Researcher: An arginine sits midway along a strand near the end of our target, offering both a charged side chain and a backbone to pair with. The target is a DUF6894 domain-containing protein from Rhizobiaceae, possibly just one domain of it.

Its sequence: MTRYFFHICSRAERIEDREGADFNTLNAALDDARLAAREILAEDVRKGQVDETRMFEIVDESGRLVARMPFSDAIN

The starting nanobody, numbered sequentially rather than by an antibody scheme: QVQLVESGGGLVQAGGSLRLSCAASGASVSIDVITWFRQAPGKEREFVAAVDLEFGYTTYLPSVKGRFTISRDNAKNTVYLQMSSLKPEDTAVYYCGGYEPGKSTLIGDLEYWGQGTQVTVSS

The predicted pose of the binder on its target:
Amino acid sequence: MTRYFFHICSRAERIEDREGADFNTLNAALDDARLAAREILAEDVRKGQVDETRMFEIVDESGRLVARMPFSDAIN
Amino acid sequence: QVQLVESGGGLVQAGGSLRLSCAASGASVSIDVITWFRQAPGKEREFVAAVDLEFGYTTYLPSVKGRFTISRDNAKNTVYLQMSSLKPEDTAVYYCGGYEPGKSTLIGDLEYWGQGTQVTVSS
């Protein structure tokens, strides 16, 4: 189990994930991030507020940036 | 095709400072993250810092936060690692690595990286 933090980054701001979540593998964390991105995008569409520049920057518990995932990649 | 070249390493006394450079050369390939790693003899490679070149956000290893600062020169496609308050524990070969934009990218699977520059901090 490794704790990963899922920061949401865009051209306007970075929203830090202070709590994180535990996963057995980085791939499991990426799968969760993909699902979360889809939920956020769906809500934004309903509100008419879509920021296409957003992405997750995923940091592990040792402080290492381990992945970047544009929200748009979640809908492929 | 893209080469990343580290420079600026050397021998320095504890408490001193060095500025490392990571310059991209070759074709005009877009790189969206530059990551610094270091490796001391007999130890595993360790993440040091990263900068998101698209948005400018930085991430630091907790043990170097406040002592190391990433900056960049917009015109020269160069990223710097300013190291201050150096300790003997910072002695290592420092590498920079990079990734192309527009994909989910595992930072540990570097597409581009340099040959490294030695930093030695004496007590």

Modeller: Nothing here is measured; structures and binding effects alike are computed. Each step edits the parent, the best design so far. The starting nanobody has no reliable pose.

Researcher: Is binding impaired by Y57→T in CDR2 with G102→N and L106→I in CDR3?

Modeller: Yes, it is predicted to be, so the parent stays. Neither design docks convincingly, leaving no contacts to explain why.

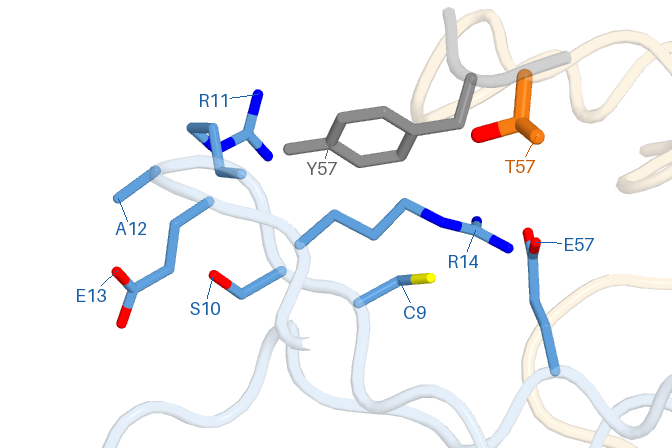
Y57→T near target C9 to R14, with the old side chain gray, the new orange and target residues blue. Here and below, any dashes link polar atoms that lie close in one sampled model; the text counts only contacts that most of the models share.

Researcher: Should Y57→S alone be considered a downgrade?

Modeller: Yes, a predicted downgrade. The pose remains uncertain, but this isolated edit suggests the tyrosine supplies something a small hydroxyl side chain cannot.

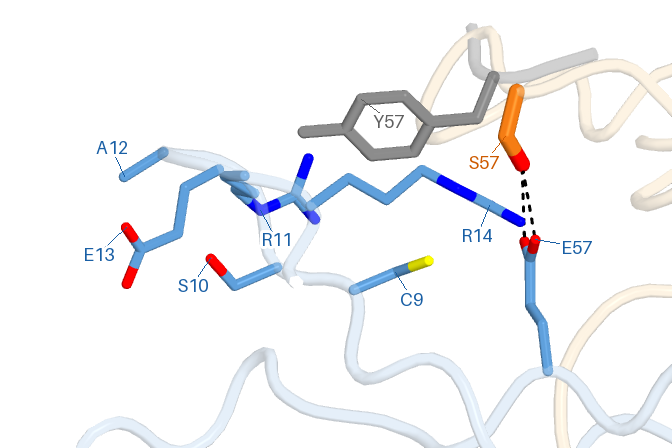
Y57→S near target C9 to R14 and E57.

Researcher: Is F55→L, in CDR2, harmful or helpful?

Modeller: Helpful, the prediction says, and it becomes the parent. A credible pose emerges, with the leucine against target C9, S10, R11 and M55. A smaller, flexible hydrophobic side chain may settle there more easily.

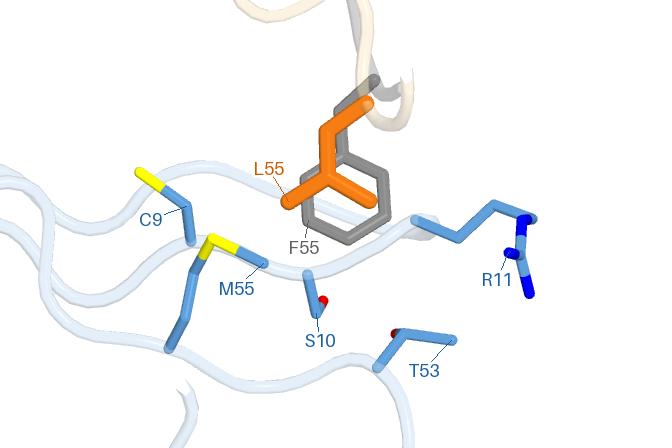
F55→L beside target C9, S10, R11 and M55.

Researcher: Would you expect L55→Q, Y57→F and I107→P to help engagement?

Modeller: No, they should hinder it severely, and the pose becomes unreliable. In the parent, Y57 hydrogen-bonds to the backbone of target S10, E13 and R14, and I107 pairs backbones with target V66. Phenylalanine lacks the hydroxyl, proline lacks the amide hydrogen, and glutamine makes a hydrophobic contact polar. Any could be responsible.

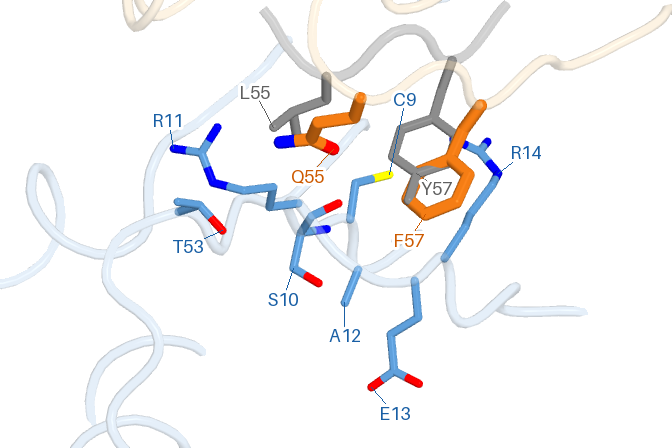
Y57→F and L55→Q near target C9 to R14.

Researcher: Up, down or flat: binding after S104→T in CDR3?

Modeller: Up, as modelled, and we keep it. Serine only grazes target R68; threonine rests on target M69 and hydrogen-bonds to D73 through backbone and side chain. Its extra methyl probably helps seat the loop, although binder L106 loosens from target L26.

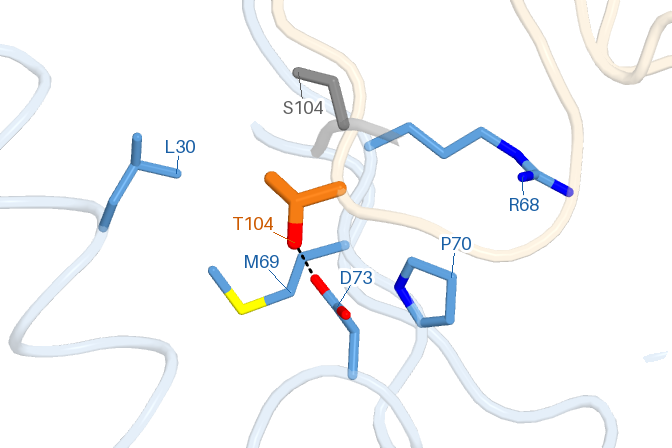
S104→T near target M69 and D73, with the old binder laid onto the new pose.

Researcher: Is binding worse or better with L106→E, I107→L and D109→N?

Modeller: Predicted worse. E106 lies more fully against target L26 and L30, L107 adds target A67, and position 109 makes no lasting contact either way. Binder E54 loses its salt bridge to target R68. The culprit is unclear.

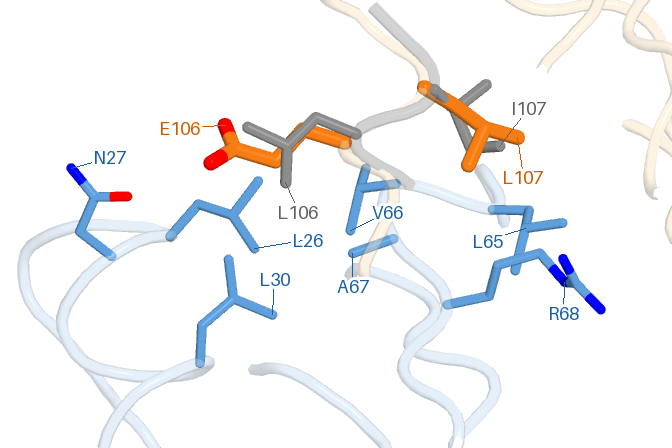
I107→L and L106→E near target L26, L30 and L65 to R68.

Researcher: Is binding impaired by V33→T in CDR1, together with Y57→S and T59→D?

Modeller: Yes, heavily in the prediction, and no dependable pose remains. In the parent these positions lean on target R68, C9 and R14, and L65, respectively. Each edit trades nonpolar surface for polarity, which plausibly undermines that packing.

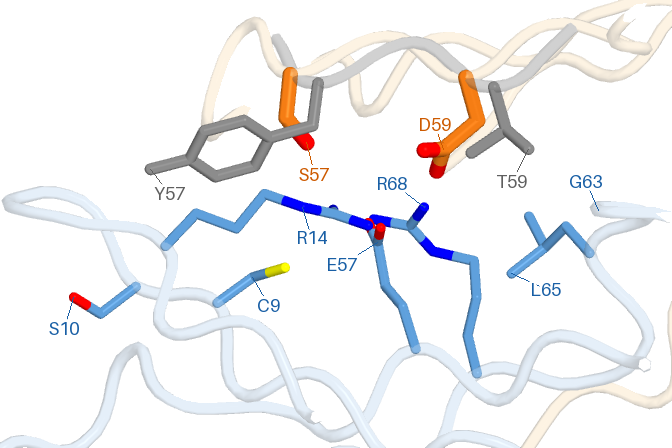
Y57→S and T59→D near target C9, R14, E57 and L65.

Researcher: Should D32→W with I107→L count as a downgrade?

Modeller: Yes, a computed downgrade. D32 forms a salt bridge with target R68, while tryptophan finds no stable partner, and binder E54 loses its bridge too. Gains elsewhere, including L107 against target A67, apparently fail to offset the lost charge pairing.

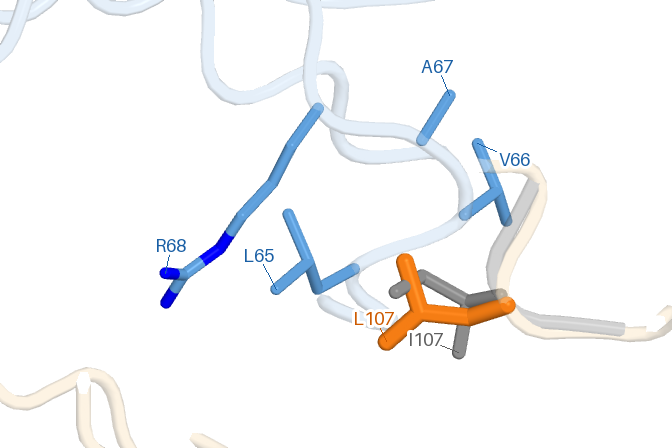
I107→L beside target L65 to R68.

Researcher: Is T105→L harmful or helpful?

Modeller: Very harmful, by prediction, with no trustworthy pose left. T105 pairs its backbone with that of target R68. Leucine could in principle do likewise, so threonine's compact, strand-favoring shape or its hydroxyl probably matters.

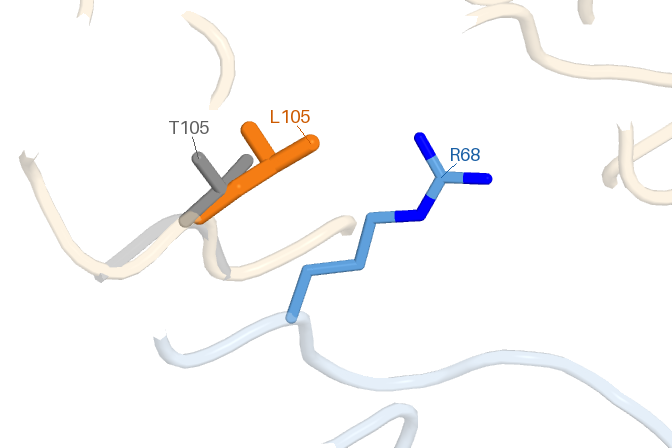
T105→L beside target R68.

Researcher: Would you expect D52→N, L106→R and I107→L to help?

Modeller: Yes, they should, and all carry forward. D52 pairs with target R68 but sits near the like-charged target E57; asparagine gives up that salt bridge and hydrogen-bonds to E57. R106 lays its long chain on target L26 and L30 and hydrogen-bonds to N27, while L107 adds A67. Binder E54's bridge goes here too, so it seems dispensable. No edit earns sole credit.

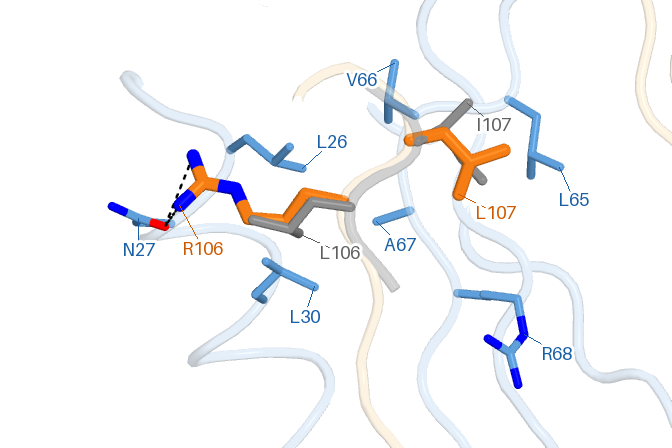
I107→L and L106→R near target L26, N27, L30 and L65 to R68.

Researcher: Up, down or flat after V33→L and P101→K?

Modeller: Predicted up, giving a new parent. Position 33 still leans on target R68 and 101 still just brushes it. Binder T105 now packs against R68 too, while N52 loses its hydrogen bond. A snugger fit around the arginine may explain the gain.

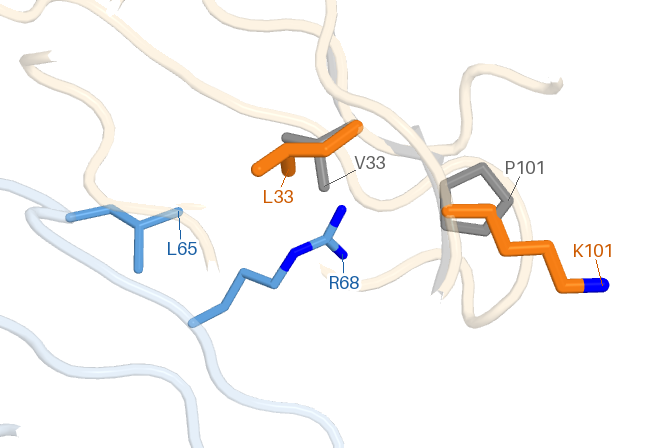
V33→L and P101→K near target L65 and R68.

Researcher: Is binding worse or better with D109→N alone?

Modeller: Far worse, as computed. Neither residue holds a contact with the target, so the interface doesn't explain it. The charge might support CDR3's shape or attract the target from a distance.

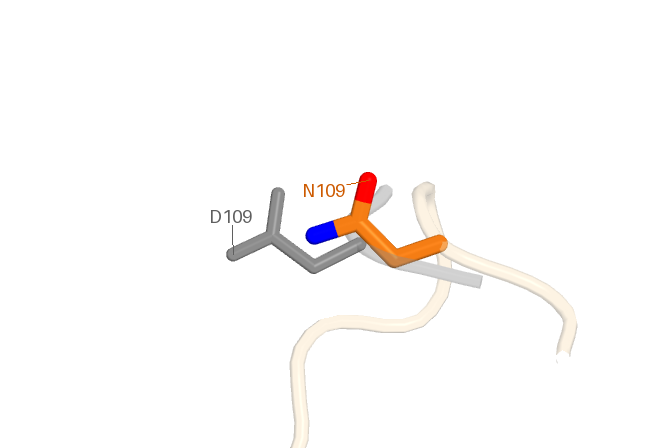
D109→N, with no target residue close enough to draw.

Researcher: Is binding impaired by L55→F with Y57→S?

Modeller: Yes, it is expected to be. Phenylalanine keeps leucine's contacts and adds target T53. Serine gains a hydrogen bond to target E57 but gives up packing on C9 and R14 and bonding to the backbone of S10 and E13. Earlier single edits also favor leucine and tyrosine.

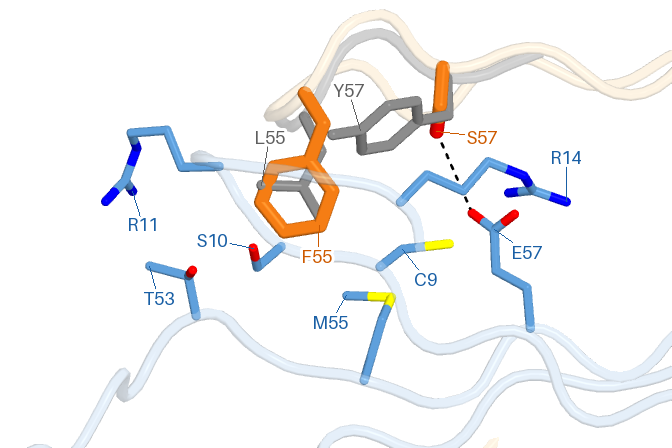
L55→F and Y57→S near target C9, S10, R14, M55 and E57.

Researcher: Should T59→I, T104→A and L107→I be considered a downgrade?

Modeller: Yes, a modelled downgrade. Positions 59 and 107 keep their contacts, but alanine cannot make threonine's side-chain hydrogen bond to target D73. Binder K103 and T105 also lose hydrogen bonds to target R68, suggesting a less securely seated loop.

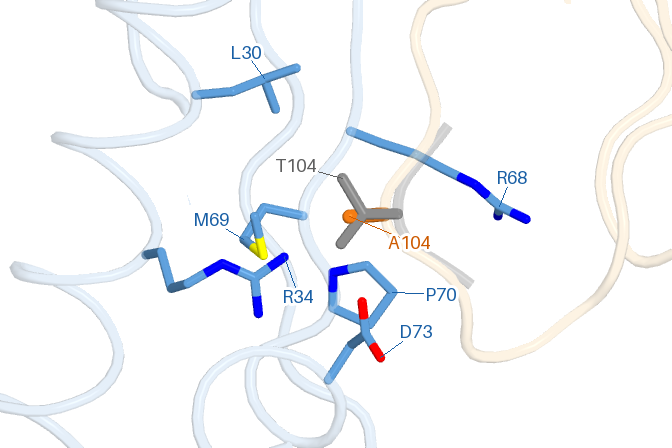
T104→A near target R68, M69 and D73.

Researcher: Are L33→Q, L55→S and E100→Q harmful or helpful?

Modeller: Strongly harmful, the prediction indicates, and the pose is again uncertain. The leucines that cover target R68 and the patch at C9 and M55 turn polar, a likely cost. E100 bonds to target R68 through its backbone, so its edit is harder to judge.

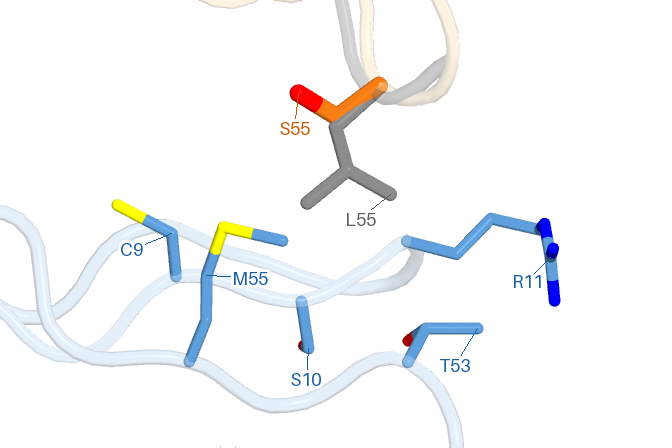
L55→S near target C9, S10, R11 and M55, with the variant laid onto the earlier pose.

Researcher: Would you expect G102→H to help engagement?

Modeller: No, it should hinder it. Both residues merely skim target P70 and D73, so contacts give no reason. Perhaps the loop needs glycine's flexibility.

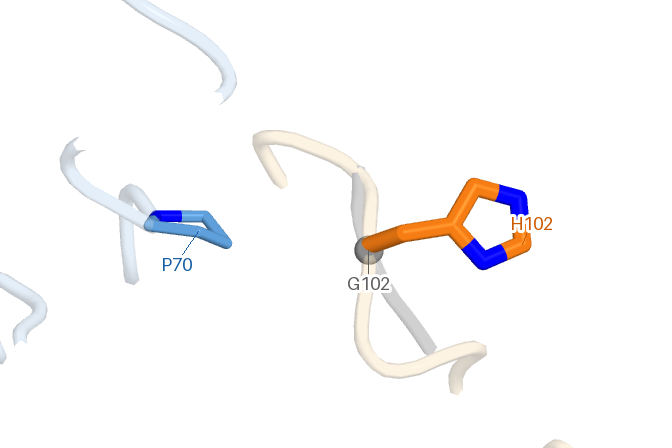
G102→H near target P70.

Researcher: Up, down or flat after L107→Q?

Modeller: Sharply down, in the prediction. Glutamine retains the backbone pairing and packing with target V66 but loses L65 and A67, and binder T105's side chain lets go of target R68. Backbone pairing seems insufficient without hydrophobic cover.

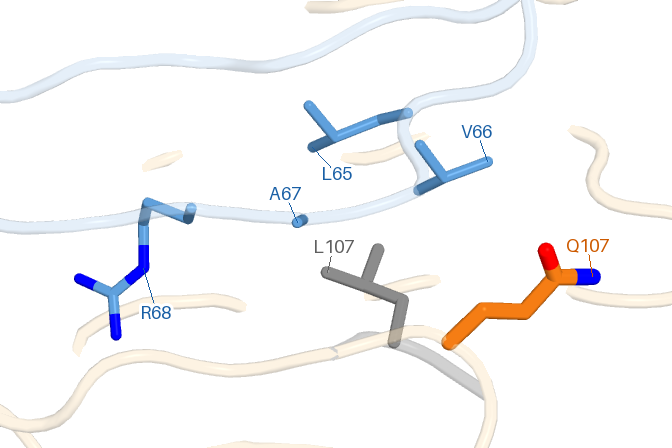
L107→Q beside target L65 to R68.

Researcher: Which design comes out best overall?

Modeller: The one carrying V33→L, D52→N, F55→L, P101→K, S104→T, L106→R and I107→L. It is predicted to bind far better than the start, with a confidently modelled interface.

Its sequence: QVQLVESGGGLVQAGGSLRLSCAASGASVSIDLITWFRQAPGKEREFVAAVNLELGYTTYLPSVKGRFTISRDNAKNTVYLQMSSLKPEDTAVYYCGGYEKGKTTRLGDLEYWGQGTQVTVSS

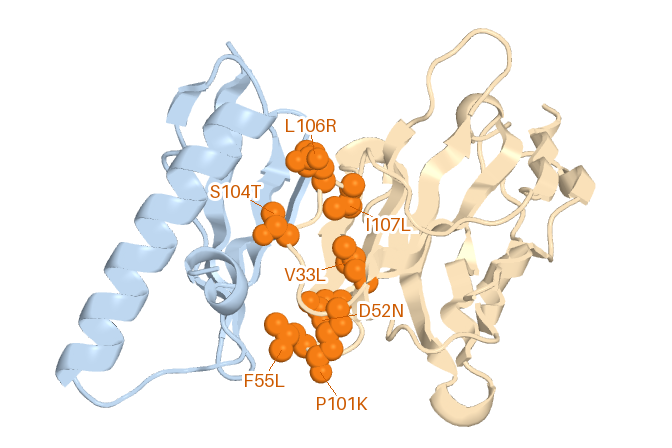
The final complex, target pale blue and binder pale orange, with side chains that differ from the start as orange spheres.

Researcher: What does this target want from a binder?

Modeller: The predictions favor a CDR3 that pairs backbones with the target strand at V66 and R68, using a compact threonine at binder position 105 and a hydrophobic residue at 107. Around target R68, the binder supplies a charge partner in D32, packing from L33, and backbone hydrogen bonds from E100 and K103. Binder T104 reaches target M69 and D73, and R106 spans the helix at L26, N27 and L30, though its own benefit is never isolated.

In CDR2, they favor leucine at 55 against target C9 and M55, and tyrosine at 57 to pack and hydrogen-bond along target C9 to R14. Binder T59 and framework F47 cover target L65.

They disfavor polar replacements for the packing leucines, shrinking binder Y57, and putting leucine at 105. They also favor keeping binder G102 and D109, which seem to matter despite little or no contact with the target.